# Shaping a nanobody against a PilT domain protein

How does a binder grip a surface of acidic side chains, small polar groups and exposed backbone, with only scattered hydrophobic patches? Water already satisfies the polar groups, so a binder that covers them must offer well-placed partners in return. This is the problem posed by our target, a PilT protein domain-containing protein from candidate division WS6 bacterium 34_10.

Target sequence: MNTVYLDTNIFMNILTDRNLKSISIDEIKPFLETSSVYMSTLSVHIAYYVLKIKPNSDIDRKVRDFLSLINLVDLDASIINKALKSYITDFEDTLQYYSAISEQCEYILTRDIKDFEKLKRNIPSEIEIAMDLKTIN

Starting nanobody: DVQLQASGGGSVQAGGSLRLSCVASQNISVFNNAGWYRQVPGSQRERVALIKGDNSKEAGSVEGRFTISRDNAKNSIYLQMNNLKPEDSAVYYCRANLGTAYWGQGTQVTVSS

Co-folded model of the target and the binder:
């Protein structure tokens, strides 16, 4: 069983079906049922704010269904303080990286490989950066 | 609305064993997606075991000495801890994930050399 942190951008693409090259809900759903998948509470806030999600809308139901299959990582003061002390410009990705560390995730699943590999060089960890589900297998 | 009760902690000499239990309130099976964490004062909380469906995984830091299990009939999860070391001394917390995380109150484990 793999432990995987899900980048906000992957989550947003799943919700909107915007990018045919990104992982679809049909592709990830079987994976979510057999792997331990983590996502920051920050990603939920971003989704509702950016997408203007209303209660009982189709996308609201889609988010609620998705959240029932994953583990939320609390964005707490400890994670915030670590990100602040790093002075790294990409603050959101830094918060996500520290969130993945806090749950001892083996992988970060993201399309932004270069951005997360840069974070890994600045904040060493055993986390592997993966672009697709095949890499995590 | 979901309450988790952790128990089974205590004092033990190095090399000994303990079994932790976590019982949920009676209303639903809550432990399909669950785990055990531990925390030493001044340190970050560490996940030591997780269970999801029929799959389980223990942290590398416990080196095969701990085993998580679930009994749905008793609405419980357990952590069997063997060959305990002083480094295992911590407060142990159970966690259940049901869209949100629910935490037990913790149970103290103290391993003396």
């Amino acid at each position: 069983m793999n432990t995987v942190y899900l980048d906000t951008n992957i989550f947003m693409n799943i919700l909107t079906d915007r990018n045919l090259k990104s992982i679809s809900i049909d592709e990830i759903k079987p994976f979510l049922e057999t792997s331990s998948v983590y996502m920051s509470t920050l990603s939920v806030h971003i989704a509702y704010y950016v997408l203007k999600i209303k209660p009982n809308s189709d996308i609201d139901r889609k988010v609620r269904d998705f959240l029932s299959l994953i583990n939320l990582v609390d964005l707490d003061a400890s994670i915030i303080n670590k990100a602040l002390k790093s002075y790294i410009t990409d603050f959101e990705d830094t918060l996500q990286y520290y969130s993945a560390i806090s749950e001892q995730c083996e992988y970060i699943l993201t399309r932004d490989i270069k951005d997360f590999e840069k974070l890994k060089r600045n904040i060493p960890s055993e986390i592997e950066i993966a672009m697709d589900l095949k890499t995590i297998n | 609305d979901v309450q988790l009760q952790a128990s089974g902690g205590g004092s033990v000499q190095a090399g000994g064993s303990l079994r932790l239990s976590c019982v949920a309130s009676q209303n639903i099976s809550v432990f399909n997606n669950a785990g055990w964490y531990r925390q030493v004062p001044g340190s970050q909380r560490e996940r030591v075991a997780l269970i999801k469906g029929d799959n389980s995984k223990e942290a590398g830091s416990v080196e095969g000495r701990f085993t998580i299990s679930r009994d749905n009939a008793k609405n419980s999860i357990y952590l069997q801890m063997n060959n305990l070391k002083p480094e295992d001394s911590a407060v142990y917390y159970c966690r259940a994930n049901l869209g949100t995380a629910y935490w037990g109150q913790g149970t103290q484990v103290t391993v003396s050399s």

Every structure and outcome here is a computer prediction, not a measurement. Numbering runs sequentially along each chain, without an antibody scheme. Target residues are always labelled as such, and all others belong to the nanobody. Each trial modifies the template, meaning the best design so far, and is compared with it.

## Trial 1

Where does the combination N33->R, S56->E, K57->R and R95->G belong: stronger predicted binder, weaker, or no change?

Prediction: Weaker binder. The starting design remains the template.

In the template, N33 in CDR1 hydrogen-bonds to target N71, while in CDR2, S56 grazes target M1 and K57 forms a salt bridge with target E106. R95 in CDR3 pairs with target E103 and bonds to the backbone of target L72. The variant cannot be placed reliably, so its contacts are unknown. Glycine cannot replace the salt bridge at 95, which is one plausible cost.

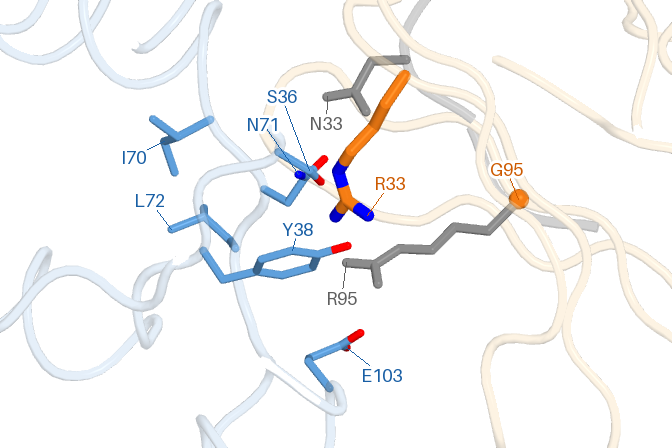
N33->R and R95->G laid onto the earlier design's pose near target N71, L72 and E103, with old side chains gray, new ones orange and target residues blue. In every panel, a dashed line is a polar contact in that particular model; some don't hold up in repeat predictions, and the text doesn't count them.

## Trial 2

How does a variant with G53->N, N55->Y, G99->P and T100->I fare compared with the template?

Prediction: It fares better and becomes the template.

In CDR2, G53 has no lasting contact, whereas N53 hydrogen-bonds to the side chain and backbone of target E33. The larger Y55 keeps the packing against target M1 and extends it to target T34. In CDR3, G99 only brushes target L67 and L72, but P99 rests against both and makes a backbone-to-backbone hydrogen bond with target L72. I100 just reaches that leucine, where T100 has no steady partner.

In the framework, Q44 loses its bond to target K82, and R47 trades bonds to target Y38 and Q104 for packing against the latter. The loop gains appear to outweigh this, though no single substitution can take the credit.

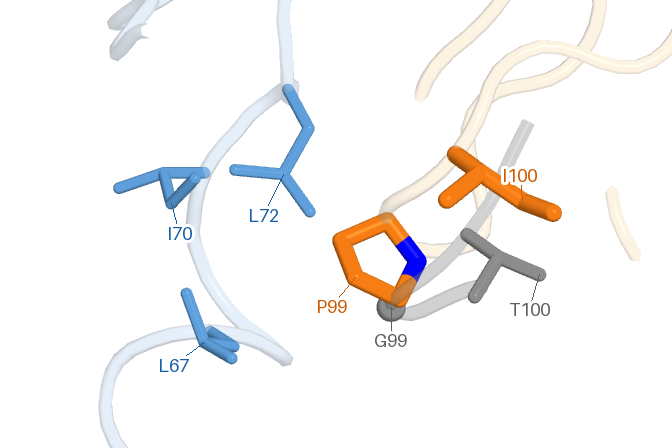
G99->P and T100->I beside target L67, I70 and L72.

## Trial 3

Does combining N33->H, L50->Y, N53->Y and K57->M help or hurt?

Prediction: It hurts badly, and the template stays.

The substitutions replace the side chains that bond to target N71 (N33), target E33 (N53), and target M1 and E106 (K57). They also put a large ring where L50 in CDR2 lightly meets target M1, T3, S36 and Y38. No dependable pose emerges, so lost polar pairing and added bulk are only possible explanations.

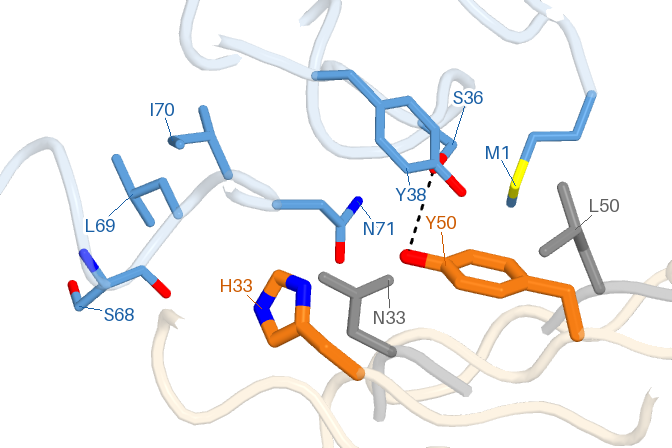
N33->H and L50->Y with target M1, S36, Y38 and N71.

## Trial 4

Is R95->N with N97->D expected to give a stronger binder, a weaker one, or no change?

Prediction: A much weaker binder. Neither substitution is kept.

In the template's CDR3, R95 forms a salt bridge with target E103, and N97 lies against target N71 and hydrogen-bonds to it. Removing a positive charge and adding a negative one probably suits this acidic neighbourhood poorly, although the variant's position is too uncertain to show it.

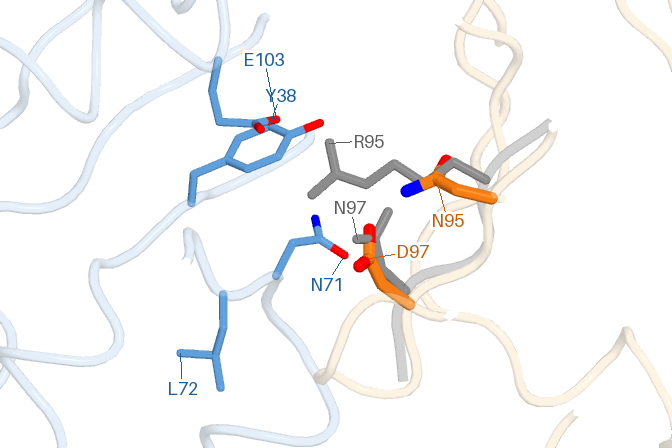
R95->N and N97->D near target Y38, N71, L72 and E103.

## Trial 5

How does the N33->T and S56->T variant compare with the template?

Prediction: It fares far better, and both substitutions carry forward.

N33 hydrogen-bonds only to target N71. T33 keeps that partner, adds a bond to it from its own backbone, and also bonds to target S36. Next door, N32 now bonds to the backbone of target S68 and I70 and nestles against target L69, while R47 gives up its bond to the backbone of target E103.

Position 56 skims target M1 before and after. The contacts therefore suggest that the short, branched threonine at 33 seats CDR1 against the target's strands.

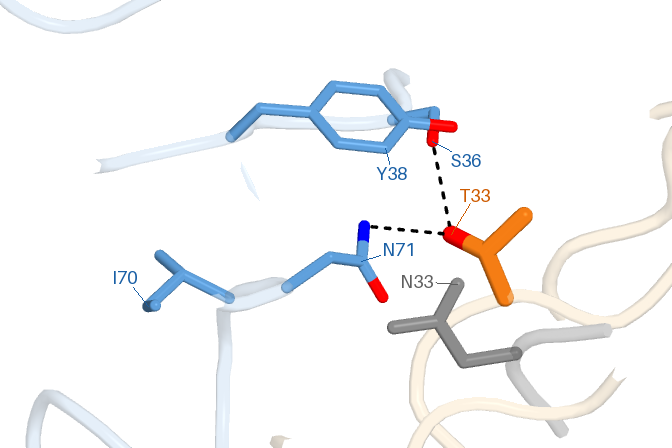
N33->T among target S36, Y38, I70 and N71.

## Trial 6

Do A34->M and N97->H help or hurt?

Prediction: They help, giving a new template.

H97 lies against target N71 as N97 does, and adds a hydrogen bond to the backbone of target L72. Position 34 in CDR1 makes no steady target contact as either alanine or methionine. The new bond is the visible difference, but an indirect effect of M34 could equally be responsible.

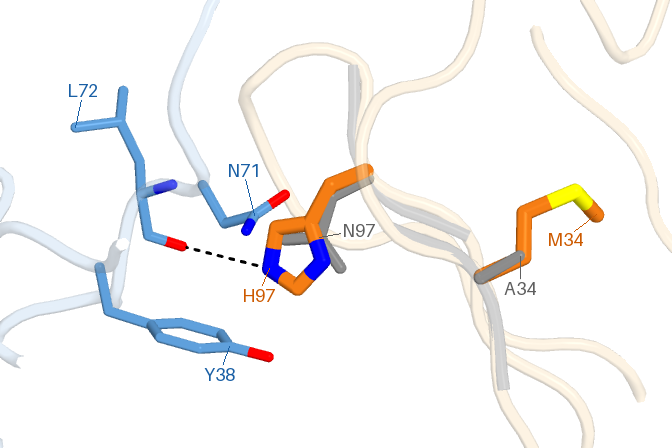
A34->M and N97->H with target Y38, N71 and L72.

## Trial 7

Which bin fits T33->S, L50->F, T56->I and K57->R: stronger predicted binding, weaker, or no change?

Prediction: Far weaker binding, so the template holds.

S33 still bonds to target N71 but lacks threonine's backbone bond to it and the bond to target S36. Elsewhere little seems lost. F50 extends leucine's packing from target M1 to target T3 and S36, I56 still grazes target M1, and R57 keeps the salt bridge with target E106. A looser CDR1 is a reasonable suspect, though the bulkier CDR2 residues may contribute.

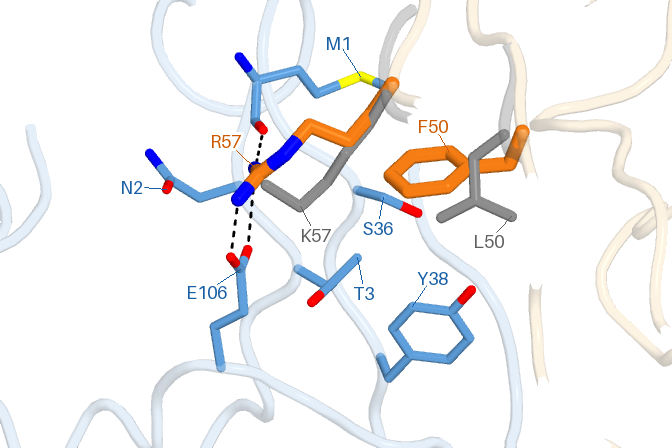
L50->F and K57->R near target M1, T3, S36 and E106.

## Trial 8

How does the design fare with N32->G, K57->E, R95->K and A101->V?

Prediction: It fares far worse, and none is kept.

Glycine removes the N32 side chain that bonds to the backbone of target S68 and I70. E57 reverses the charge that pairs with target E106. K95 preserves the charge facing target E103 but lacks arginine's broad bonding group, and V101 enlarges a CDR3 residue that only brushes target L72. Without a trustworthy pose, these possible costs cannot be weighed.

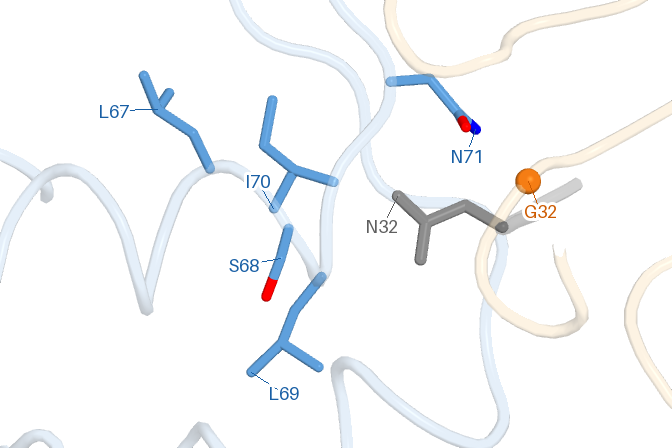
N32->G beside target S68, L69 and I70.

## Trial 9

Does pairing K57->M with P99->V help or hurt?

Prediction: It hurts, leaving the template unchanged.

V99 reproduces proline's packing against target L67 and L72, along with the backbone bond. Neutral M57, however, loses the salt bridge to target E106 and most of the contact with target M1. T33 also loses its backbone bond to target N71. The missing lysine contacts offer a likely explanation, but proline's rigidity may matter too.

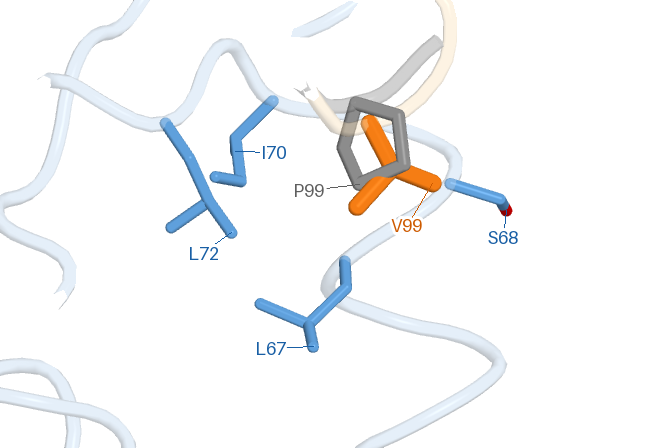
P99->V with target L67, S68, I70 and L72.

## Trial 10

Would you sort I28->L with H97->N under stronger predicted binder, weaker, or no change?

Prediction: Essentially no change. The template keeps I28 and H97.

Neither residue at position 28 in CDR1 engages the target steadily. N97 still packs against target N71 but drops the bond to the backbone of target L72. That bond thus seems to be worth little, a reason not to credit it alone for the gain in trial 6.

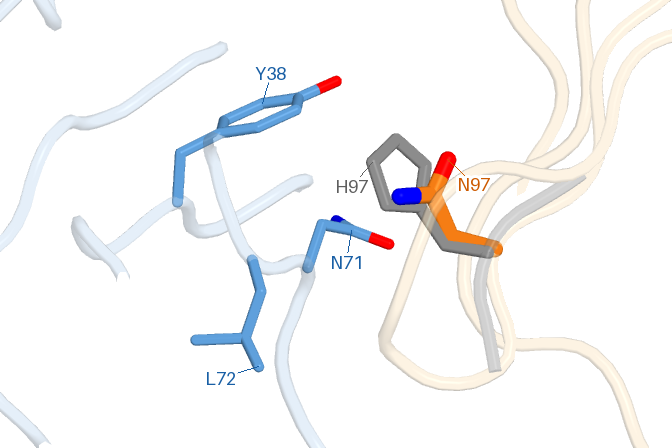
H97->N near target Y38, N71 and L72.

## Trial 11

How would you describe the T33->N and N53->A variant relative to the template?

Prediction: It fares much worse and is set aside.

N33 bonds to target S36 but merely leans on target N71, without threonine's hydrogen bonds there. N32 loses its bonds to the backbone of target S68 and I70 and its packing against target L69, while F31 picks up contact with target E33. A53 cannot make asparagine's bond to the backbone of target E33. The CDR1 losses mirror the gains of trial 5, which points toward position 33.

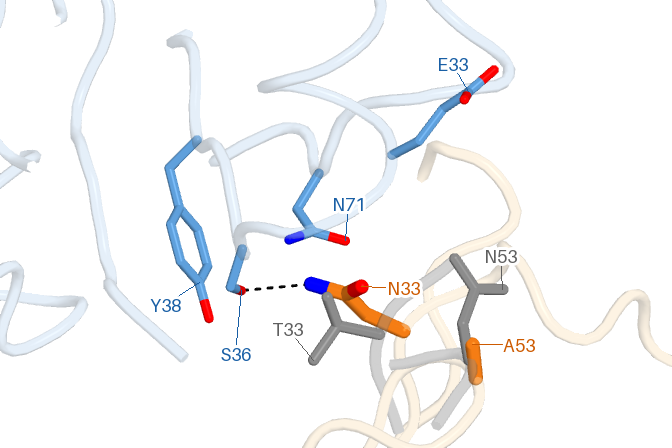
T33->N and N53->A with target E33, S36, Y38 and N71.

## Trial 12

Do T56->I and K57->Y help or hurt?

Prediction: They hurt, and the template stands.

I56 turns a glancing contact with target M1 into a backbone hydrogen bond. Y57 spreads across target M1, T3 and E106 but cannot form lysine's salt bridge. F31 and R47 gain packing, while N32 again lets go of target S68, L69 and the backbone of target I70. The new contacts apparently do not repay the lost charge pair and CDR1 bonds.

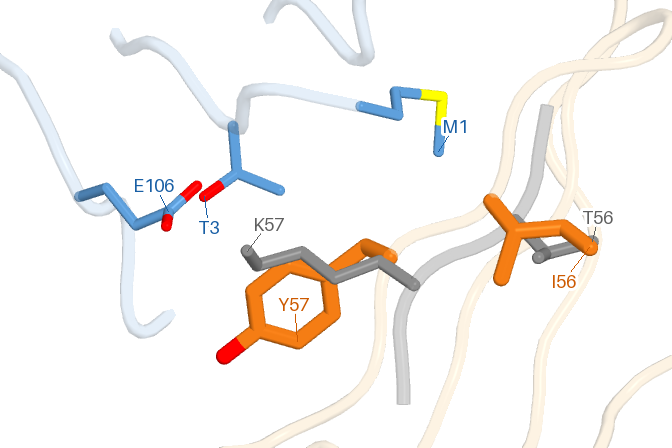
T56->I and K57->Y beside target M1, T3 and E106.

## Trial 13

With K57->D and P99->Y, is modelled binding stronger, weaker, or unchanged?

Prediction: Much weaker. Neither substitution carries forward.

D57 still lies against target M1, but it puts a negative charge close to target E106, where lysine offers a salt bridge. Y99 retains the backbone bond to target L72, while its packing shifts from target L67 and L72 to target L67 and S68. Charge repulsion is a likely cause, with the shifted packing possibly adding to it.

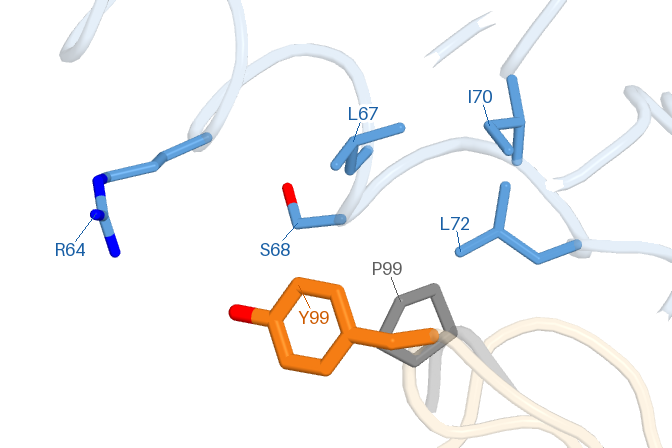
P99->Y among target R64, L67, S68 and L72.

## Trial 14

How does N53->A together with I100->F fare against the template?

Prediction: About equally, so the template is retained.

A53 gives up the bond to the backbone of target E33, while F100 settles against target L72, which isoleucine scarcely reaches. Either both effects are small or they cancel. Since A53 is tolerated here, T33->N looks more likely to be the main cost in trial 11.

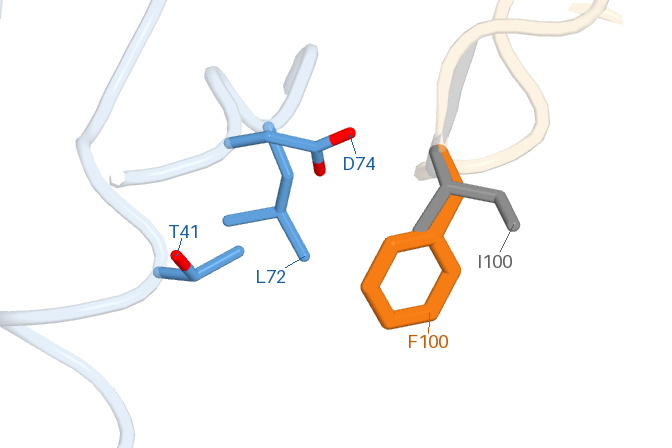
I100->F near target T41, L72 and D74.

## Trial 15

Does K52->R with N53->E help or hurt?

Prediction: It hurts, and the template stays as it is.

K52 in CDR2 hydrogen-bonds to the backbone of target L32, S35 and L69. R52 loses the bond to target L69 and rests against target E33, perhaps because its flat guanidinium fits these backbone oxygens less well than lysine's compact tip. E53 loses the bond to the backbone of target E33 and only grazes that residue, which is also acidic. Either substitution could account for the decline.

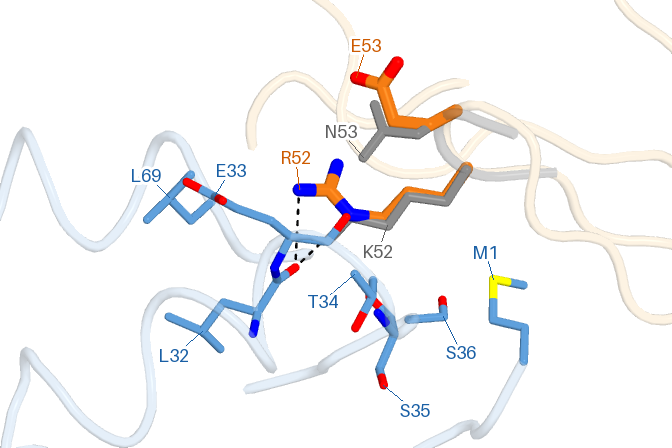
K52->R and N53->E with target L32, E33, S35 and L69.

## What this target wants from a binder

The best design overall comes from trial 6 and is predicted to bind far better than the start, with a confidently modelled interface. It carries N33->T, A34->M, G53->N, N55->Y, S56->T, N97->H, G99->P and T100->I.

Final sequence: DVQLQASGGGSVQAGGSLRLSCVASQNISVFNTMGWYRQVPGSQRERVALIKNDYTKEAGSVEGRFTISRDNAKNSIYLQMNNLKPEDSAVYYCRAHLPIAYWGQGTQVTVSS

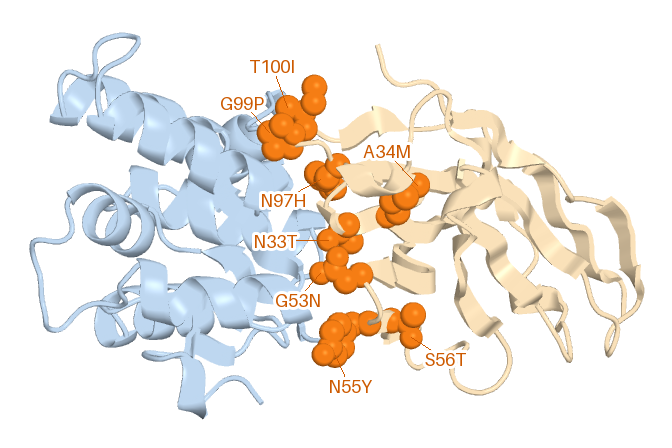
The whole final complex, with the target pale blue, the binder pale orange and side chains that differ from the start as orange spheres.

Because substitutions always come in groups here, preferences at single positions are inferences. The predictions favor polar side chains that fit the target's strands and exposed backbone: threonine at 33 for target S36 and N71, asparagine at 32 for target S68 and I70, and lysine at 52 for target L32, S35 and L69.

They also favor positive charges opposite the acids, with K57 facing target E106 and R95 facing target E103, supported by framework Y37 and R47 at target E103 and Q104. Packing completes the interface, with L50 and Y55 on target M1 and P99 on target L67 and L72. Positions 53, 97 and 100 appear to allow some variation.

The predictions argue against replacing T33, even with serine or asparagine, and against exchanging K52, K57 or R95, even for another positive residue. They also disfavor placing acidic side chains near the target's glutamates, or gaining aromatic packing at the expense of a salt bridge or the CDR1 hydrogen bonds.